The target was the phosphopantetheine-binding protein of Kribbella flavida.

Target sequence: MEHLQQTWPDAFEETVRSLLPAYPAQQPLPPDASFRSVGLDSLGIMTLVMRLQQRFAVRFPPAVVAIANFETPAAAWRTVSAALDDNS

Starting antibody Fv, with heavy (H:) and light (L:) chains each numbered sequentially: VH: QVQLVQSGAEVKKPGSSVKVSCKAFGGTFSNYLVSWVRQAPGQGLEWMGRIEVSYDSTNYAQKFQGRVTLIADKSTNTAYMELSSLRSEDTAVYYCAGMDITLLFGDEIIWGQGTMVTVSS VL: DIQMTQSPSSLSASVGDRVTITCRASQGTDVLVAWYQQKPEKAPKSLIYATTKLGSGVPSRFSGSGSGTDFTLTISSLQPEDFATYYCQQQGNGGSTFGGGTKVEIK

A model of the two together, with the target as the first chain:
Amino acid sequence: MEHLQQTWPDAFEETVRSLLPAYPAQQPLPPDASFRSVGLDSLGIMTLVMRLQQRFAVRFPPAVVAIANFETPAAAWRTVSAALDDNS
Amino acid sequence: QVQLVQSGAEVKKPGSSVKVSCKAFGGTFSNYLVSWVRQAPGQGLEWMGRIEVSYDSTNYAQKFQGRVTLIADKSTNTAYMELSSLRSEDTAVYYCAGMDITLLFGDEIIWGQGTMVTVSS
Amino acid sequence: DIQMTQSPSSLSASVGDRVTITCRASQGTDVLVAWYQQKPEKAPKSLIYATTKLGSGVPSRFSGSGSGTDFTLTISSLQPEDFATYYCQQQGNGGSTFGGGTKVEIK
């Protein structure tokens, strides 16, 4: 059910879920809720940023690596997507 | 940069609880992640847990789950660690350590001076 | 919890030697590692944060490196004041773990 509403690629979804092994596979990631609502604190979000850079072969400038840019799944995807556009 | 000042040494009986304070001076306390680390005499460093001040989100080491409670009081710029059901093996120096997380990669970790807690009958 | 295996547990070296201390994480390829120096009866002092970044006022002879599961603290030219115990710490999503420590003795 969750995959019927794709707002980001499977690679992004897999990367986020790799940090949430206890989050139910059938439950969609809430696009606009804080990652803390699914169990990631700021160090969890930092780990996510590192994995996203590796998975998508992007490098975020230090000014981009801020809580607001990665606070929710939708915000994190917009930040990755913007970095991919800059590389292309 | 923040400075962390901890409460004084304590002597406790087995079965009781201890609450160690860690007051922040300078910096912006709400931007901090505060970790608690202990060191038994002659032993290494042992991570107990952390609290993200802005969100009151806690993460505890599995060994201490159910016995430790971390609190951040923004009105007094003070973090607390409470450890319950004390045993003699809980005798240790307890440290708070703070990291400014305004940017997600963090900053240099700042340590409190440590608080000796002795558990004996 | 991720285990951090730190080696060696102790070493003896001369002033001027290059010293290398390693930590291996039991899993997880995207953790940040910090390194600390601790002298007897003192609080730990930060040397390296975010795997490679030098702490404020830390001499440039200290450096951190690593990725994946393998992380290294290097002292390029050991000085008499570097007698201490060194600890690594990983921090990540699942929490944090310290290595067992490395006692460095100066000959």

Binding was never measured; all structures and outcomes here were computed predictions.

The first mutant, L:G92N/L:N93D, was a poorer predicted binder than the starting parent sequence. L:Asn93 had hydrogen-bonded to the backbone of target Leu19 (target residues carry no prefix) and contacted Leu40, Gly44 and Thr47. Aspartate only rested against Leu19, perhaps because its side chain cannot donate a hydrogen bond. Position 92 stayed peripheral, and neither swap was kept.

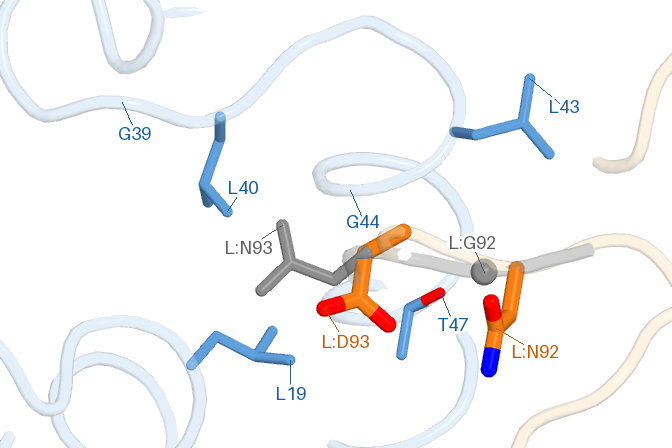
L:N93D/L:G92N, with old side chains gray, new ones orange, and target Leu19, Leu40, Gly44 and Thr47 among the residues in blue. These views use one predicted model apiece and draw its polar contacts as dashes; the text follows the consensus of the predictions, so the two can differ.

With L:D30T/L:G92D, predicted binding was improved. L:Thr30 gave up the aspartate's salt bridge to Arg51, and L:Asp92 merely grazed Leu43, so neither explained the gain directly. The benefit may have arisen elsewhere: H:Thr102 formed a backbone hydrogen bond with Ile67, and L:Val31 settled against Leu43 and Met46. This mutant became the parent sequence.

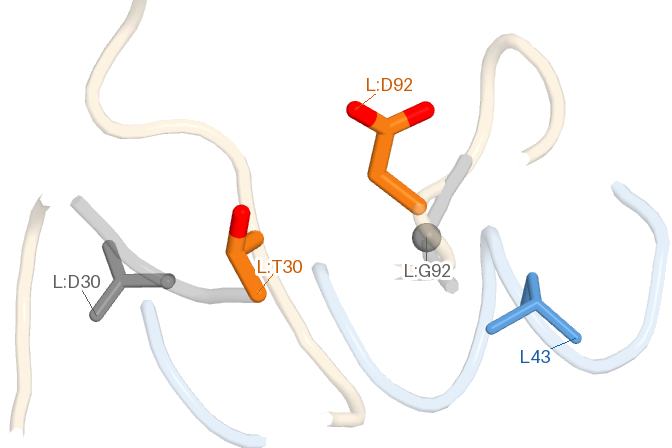
L:D30T/L:G92D near target Leu43, with the old binder laid onto the new pose.

H:L33I/H:F105M left predicted binding essentially unchanged. H:Phe105 had lain against Met46, Val49 and Met50, whereas methionine met Val65, so one hydrophobic contact may have compensated for another. Position 33 hardly reached Leu43 in either form. The parent sequence was retained.

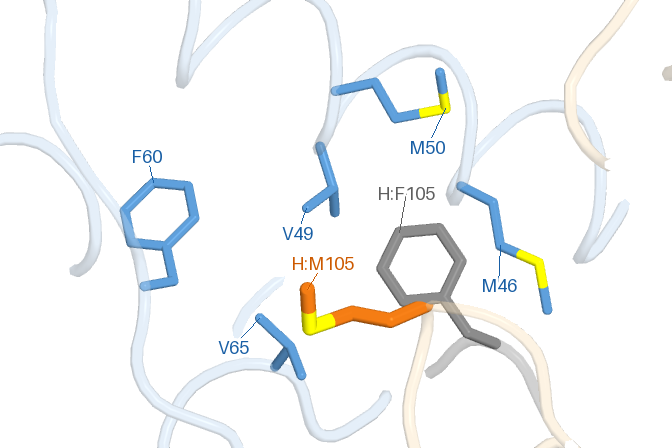
H:F105M with target Met46, Val49, Met50, Phe60 and Val65.

The pair H:I101L/L:T29I was computed to be unfavorable and was dropped. H:Leu101, like the isoleucine, only brushed Ser42 and Met46, while L:Ile29 scarcely reached Arg51. However, the backbone bonds from H:Thr102 to Ile67 and H:Leu104 to Val65 disappeared, suggesting that their loop, CDR-H3, sat less well.

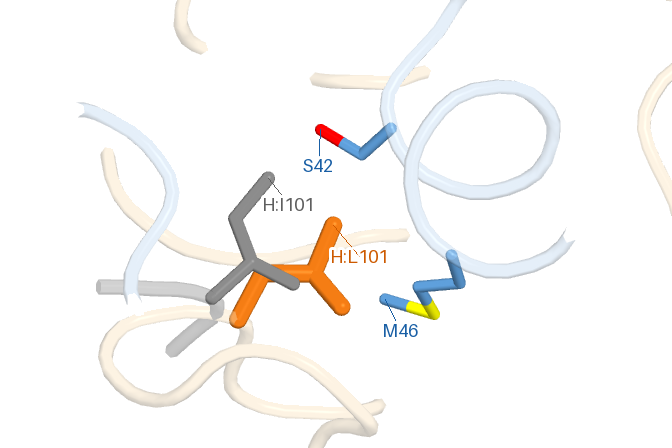
H:I101L beside target Ser42 and Met46.

H:L104F/L:N93W was expected to hurt greatly and was discarded. H:Leu104 had nestled among Met46, Val49 and Val65, and L:Asn93 had hydrogen-bonded to the Gly44 backbone. The mutant could not be placed reliably on the target, so crowding by either aromatic ring remained a conjecture.

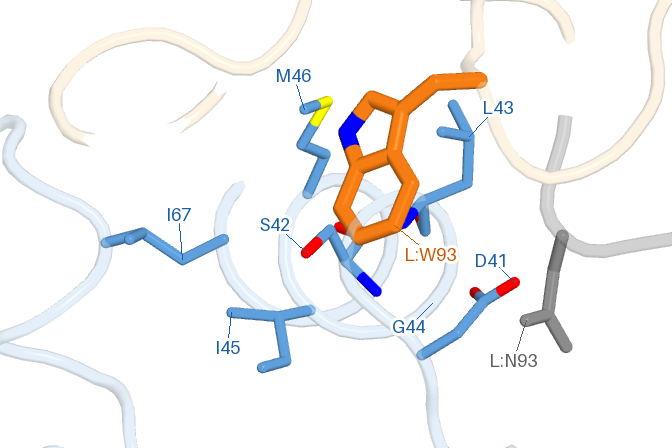
L:N93W laid onto the earlier pose, with target Asp41 through Met46 and Ile67.

Predicted binding was reduced by H:Y55D/H:L103F, which was not kept. H:Tyr55 had leaned on Arg36 and hydrogen-bonded to Glu71; aspartate replaced both interactions with a salt bridge to Arg36. H:Phe103 reached Ala63 as well as Ala66. These gains apparently did not cover the losses, which included the bond from H:Glu52 to the Ser42 backbone.

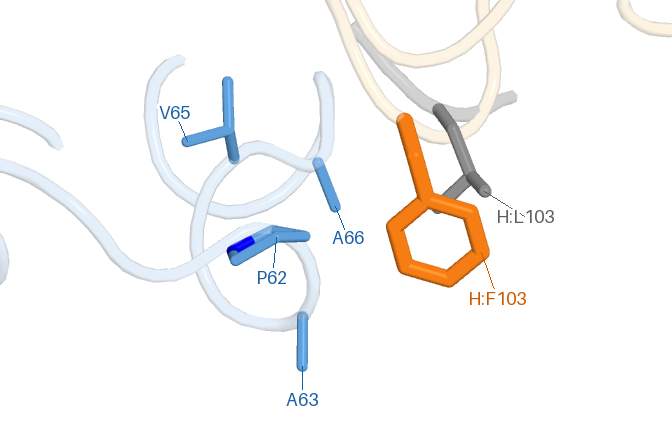
H:L103F with target Pro62, Ala63, Val65 and Ala66.

H:L33S/L:N93I was a much poorer predicted binder and was set aside. Serine lost the faint contact of H:Leu33 with Leu43. L:Ile93 touched Leu19 and Gly44 but could not reproduce the asparagine's hydrogen bond to the Gly44 backbone. As with aspartate, a missing donor was a plausible cause, though neither swap was tested alone.

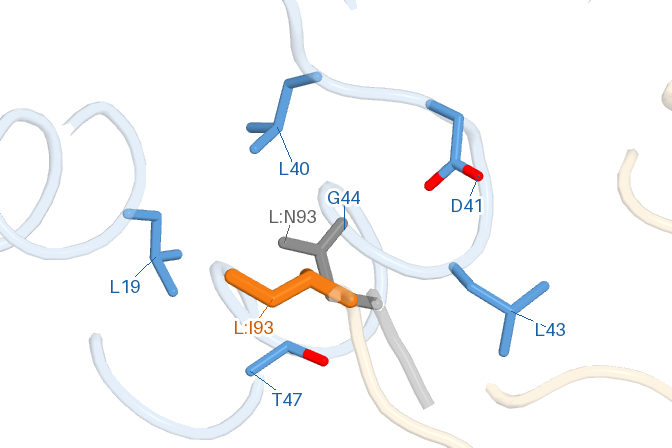
L:N93I among target Leu19, Leu40, Asp41, Leu43, Gly44 and Thr47.

H:F105W/L:T29I was predicted to be helpful. Tryptophan preserved the phenylalanine's contacts with Met46, Val49 and Met50, and its larger ring extended to Pro62. L:Ile29 met Met50, where threonine had made no lasting contact. Fuller coverage of this hydrophobic surface probably contributed, and both swaps entered the parent sequence.

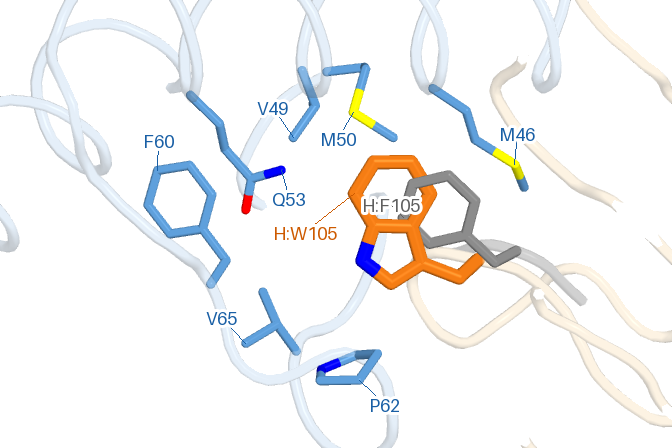
H:F105W with target residues including Met46, Val49, Met50 and Pro62.

The mutant H:R50T/H:E52A was computed to be strongly unfavorable and was rejected. H:Arg50 had formed a salt bridge with Asp41, while H:Glu52 had paired with Arg36 and hydrogen-bonded to Ser42. No dependable pose emerged, presumably because the short, neutral replacements could not match those charges.

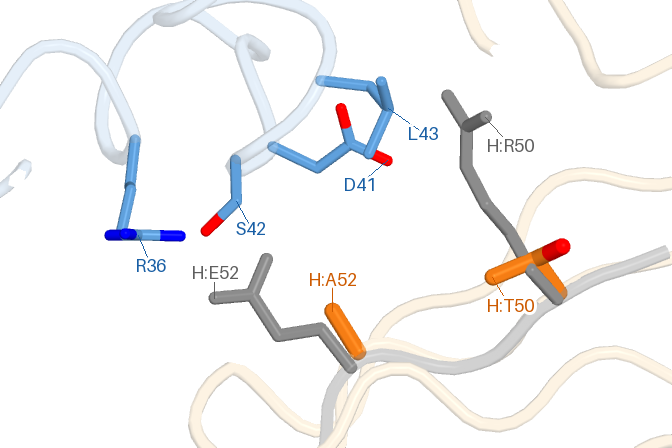
H:R50T/H:E52A laid onto the earlier pose, with target Arg36, Asp41, Ser42 and Leu43.

For H:Y55S/L:K53R, predicted binding was sharply reduced. Serine seemed too small to cover Arg36 as the tyrosine ring had, and L:Arg53 lost the lysine's contact with Pro62 despite conserving its charge. The H:Thr102 bond to Ile67 also vanished. The parent sequence stood.

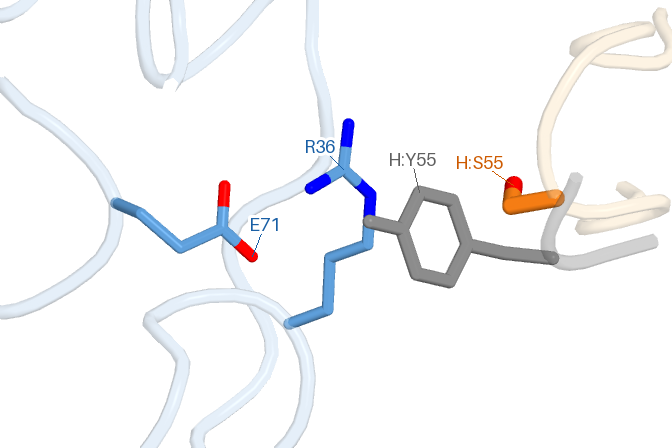
H:Y55S with target Arg36 and Glu71.

H:E52Q/H:Y55R was predicted to be very harmful and went no further. It neutralized the glutamate that had paired with Arg36 and put a positive charge where tyrosine had lain against that same arginine. Repulsion was a reasonable inference, but the modelled complex was too uncertain to show it.

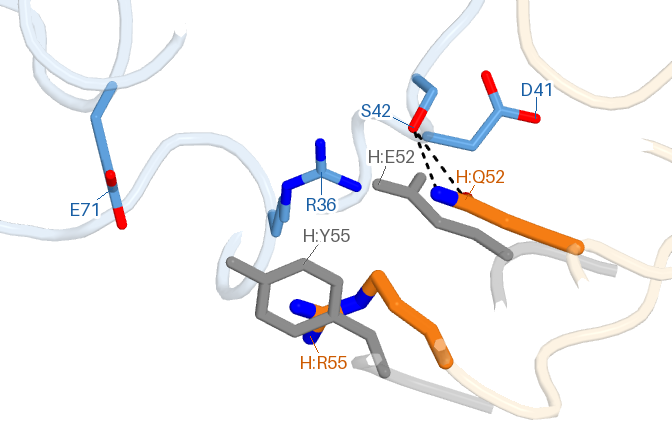
H:E52Q/H:Y55R with target Arg36, Asp41, Ser42 and Glu71.

The swaps H:L103I/H:L104H were expected to hurt and were not adopted. H:Ile103 lost the leucine's contacts with Ala63 and Val64. H:His104 hydrogen-bonded to the backbones of Pro62 and Val65 but no longer reached Val49. The polar bonds seemingly did not repay the lost hydrophobic packing.

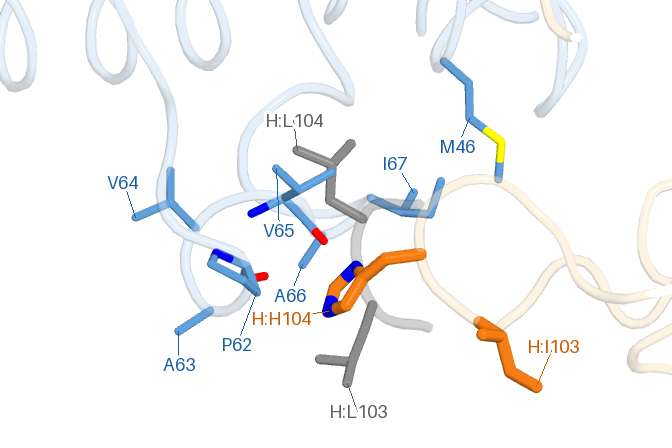
H:L103I/H:L104H with target Met46 and Pro62 through Ile67.

H:L103I/L:L32V gave a poorer predicted binder, leaving the parent sequence in place. Isoleucine again withdrew from Ala63 and Val64, while the shorter L:Val32 lost Met46 and only skimmed Leu43. Both replacements branch close to the backbone, which may have suited these sites less than leucine's shape.

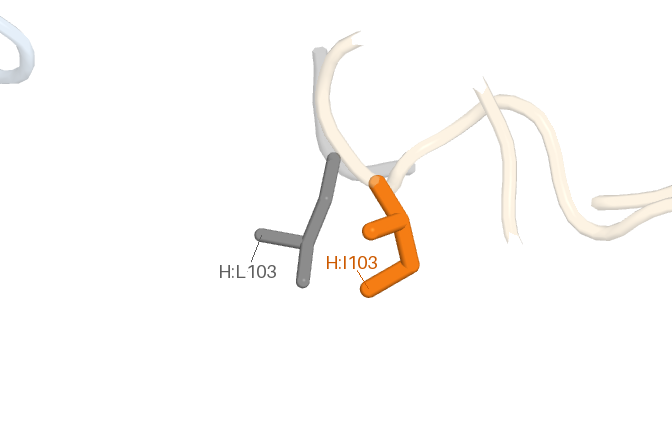
H:L103I with the old binder laid onto the new pose and no target residue near enough to draw.

H:R50Y/L:I29L was computed to be highly unfavorable and was dropped. Tyrosine still touched Leu43 but offered Asp41 a hydrogen bond in place of the arginine's salt bridge. L:Leu29 contacted Arg51 instead of Met50. The binder shifted and lost its backbone bonds to Val65 and Ile67, consistent with H:Arg50 helping to fix its orientation.

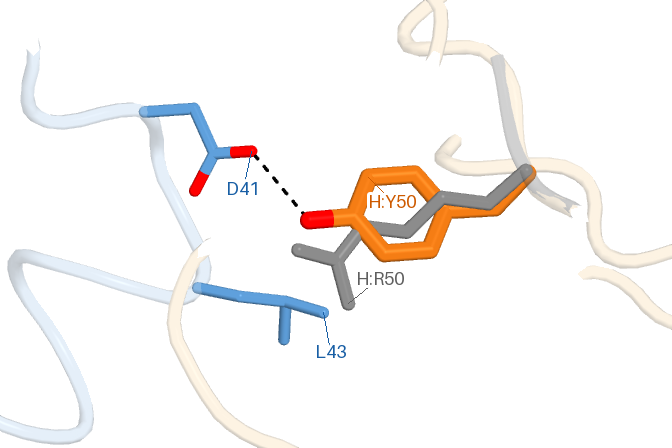
H:R50Y near target Asp41 and Leu43, with the old binder laid onto the new pose.

With H:R50N/H:L104G, predicted binding was greatly reduced. Asparagine lost the Asp41 salt bridge, and glycine kept the backbone bond to Val65 but had no side chain to set against Val49 and Val65. Either loss could have caused the accompanying change in pose. Neither swap was retained.

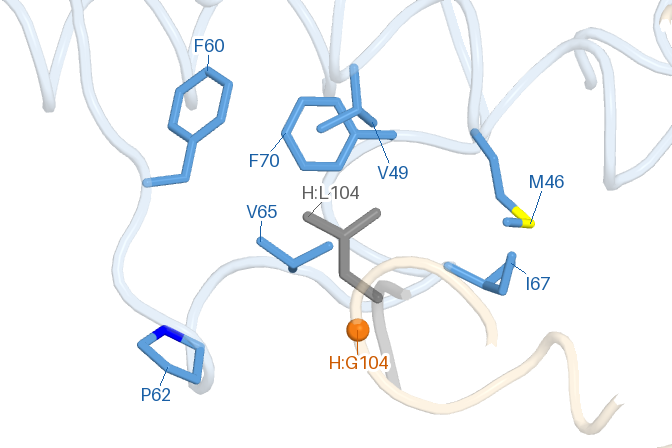
H:L104G with target residues including Met46, Val49, Phe60, Val65 and Phe70.

H:I101V/H:D107S was a better predicted binder and became the parent sequence. Valine kept the isoleucine's contact with Met46 and added Ser42, while position 107 had no stable target contact before or after. Nearby, H:Leu104 reached Phe60 and H:Trp105 hydrogen-bonded to its backbone. Either swap may have let the loop seat more closely.

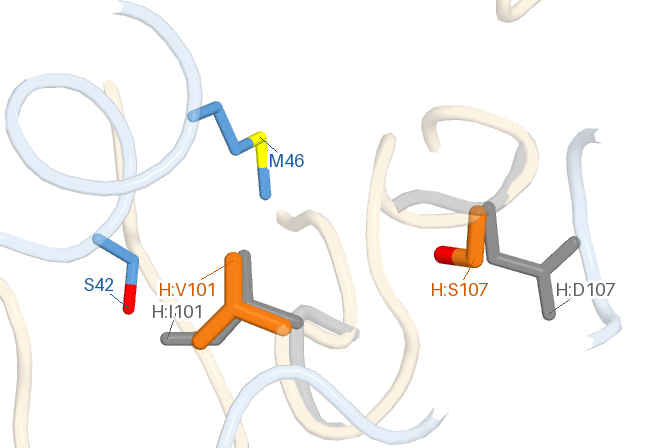
H:I101V/H:D107S with target Ser42 and Met46.

The pair H:Y55Q/H:W105N was predicted to be harmful and was rejected. Glutamine still lay against Arg36. H:Asn105 hydrogen-bonded to Gln53 and touched Val65, but the tryptophan's broad contact with Met46, Val49, Met50 and Pro62 was gone, and the binder moved. That lost coverage seemed the likelier cause.

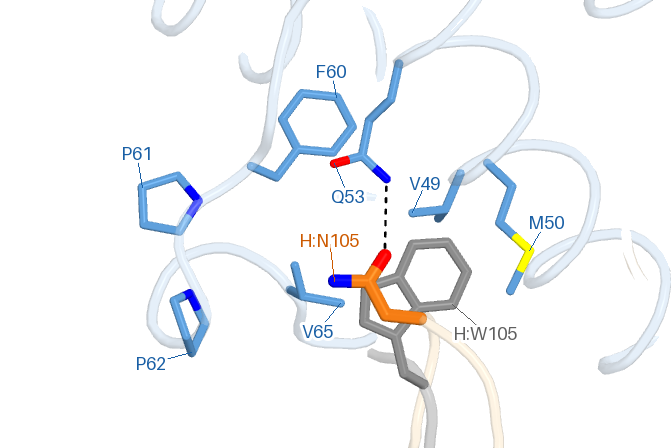
H:W105N with target residues including Val49, Met50, Gln53, Pro62 and Val65.

H:L104Y/H:W105I was expected to hurt and was not carried forward. Tyrosine hydrogen-bonded to Arg36 and reached Ser42, Ile45 and Ile67, but lacked the leucine's contacts with Val49 and Phe60. H:Ile105 met only Val65. The tyrosine's new partners apparently could not replace the surface that leucine and tryptophan had covered together.

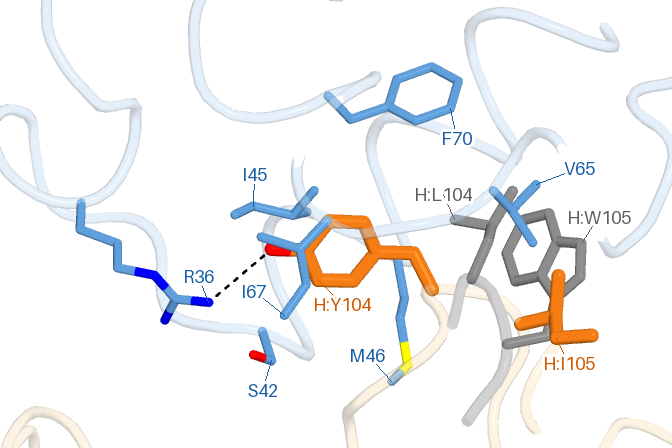
H:L104Y/H:W105I with target Arg36, Ser42, Ile45, Met46, Val65, Ile67 and Phe70.

The best design combined L:D30T/L:G92D, H:F105W/L:T29I and H:I101V/H:D107S. It was a far better predicted binder than the start, with a confidently modelled interface.

Final sequence: VH: QVQLVQSGAEVKKPGSSVKVSCKAFGGTFSNYLVSWVRQAPGQGLEWMGRIEVSYDSTNYAQKFQGRVTLIADKSTNTAYMELSSLRSEDTAVYYCAGMDVTLLWGSEIIWGQGTMVTVSS VL: DIQMTQSPSSLSASVGDRVTITCRASQGITVLVAWYQQKPEKAPKSLIYATTKLGSGVPSRFSGSGSGTDFTLTISSLQPEDFATYYCQQQDNGGSTFGGGTKVEIK

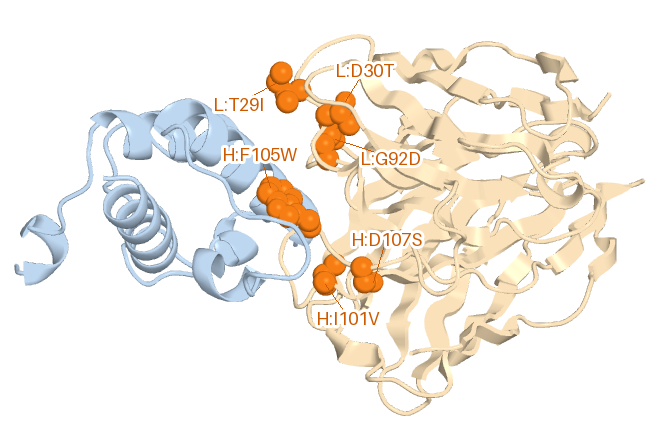
The final complex, with the target pale blue, the binder pale orange and side chains that differ from the start as orange spheres.

The predictions favored close hydrophobic coverage of target Met46, Val49, Met50, Phe60 and Pro62, chiefly by leucine at H:104 and tryptophan at H:105. Aliphatic side chains at H:Val101, H:Leu103, L:Ile29, L:Val31 and L:Leu32 surrounded them, and backbone hydrogen bonds tied CDR-H3 to Val65 and Ile67. Beside this patch, the predictions favored matched charges, with H:Arg50 facing Asp41 and H:Glu52 facing Arg36, supported by the ring of H:Tyr55 and a small neutral amide at L:Asn93.

The changes to avoid were neutralizing those charges, replacing H:Tyr55 or L:Asn93, shrinking H:Trp105, putting isoleucine at H:103, and placing a ring or glycine at H:104. Because every mutant carried two swaps, each of these single-position preferences remained an inference.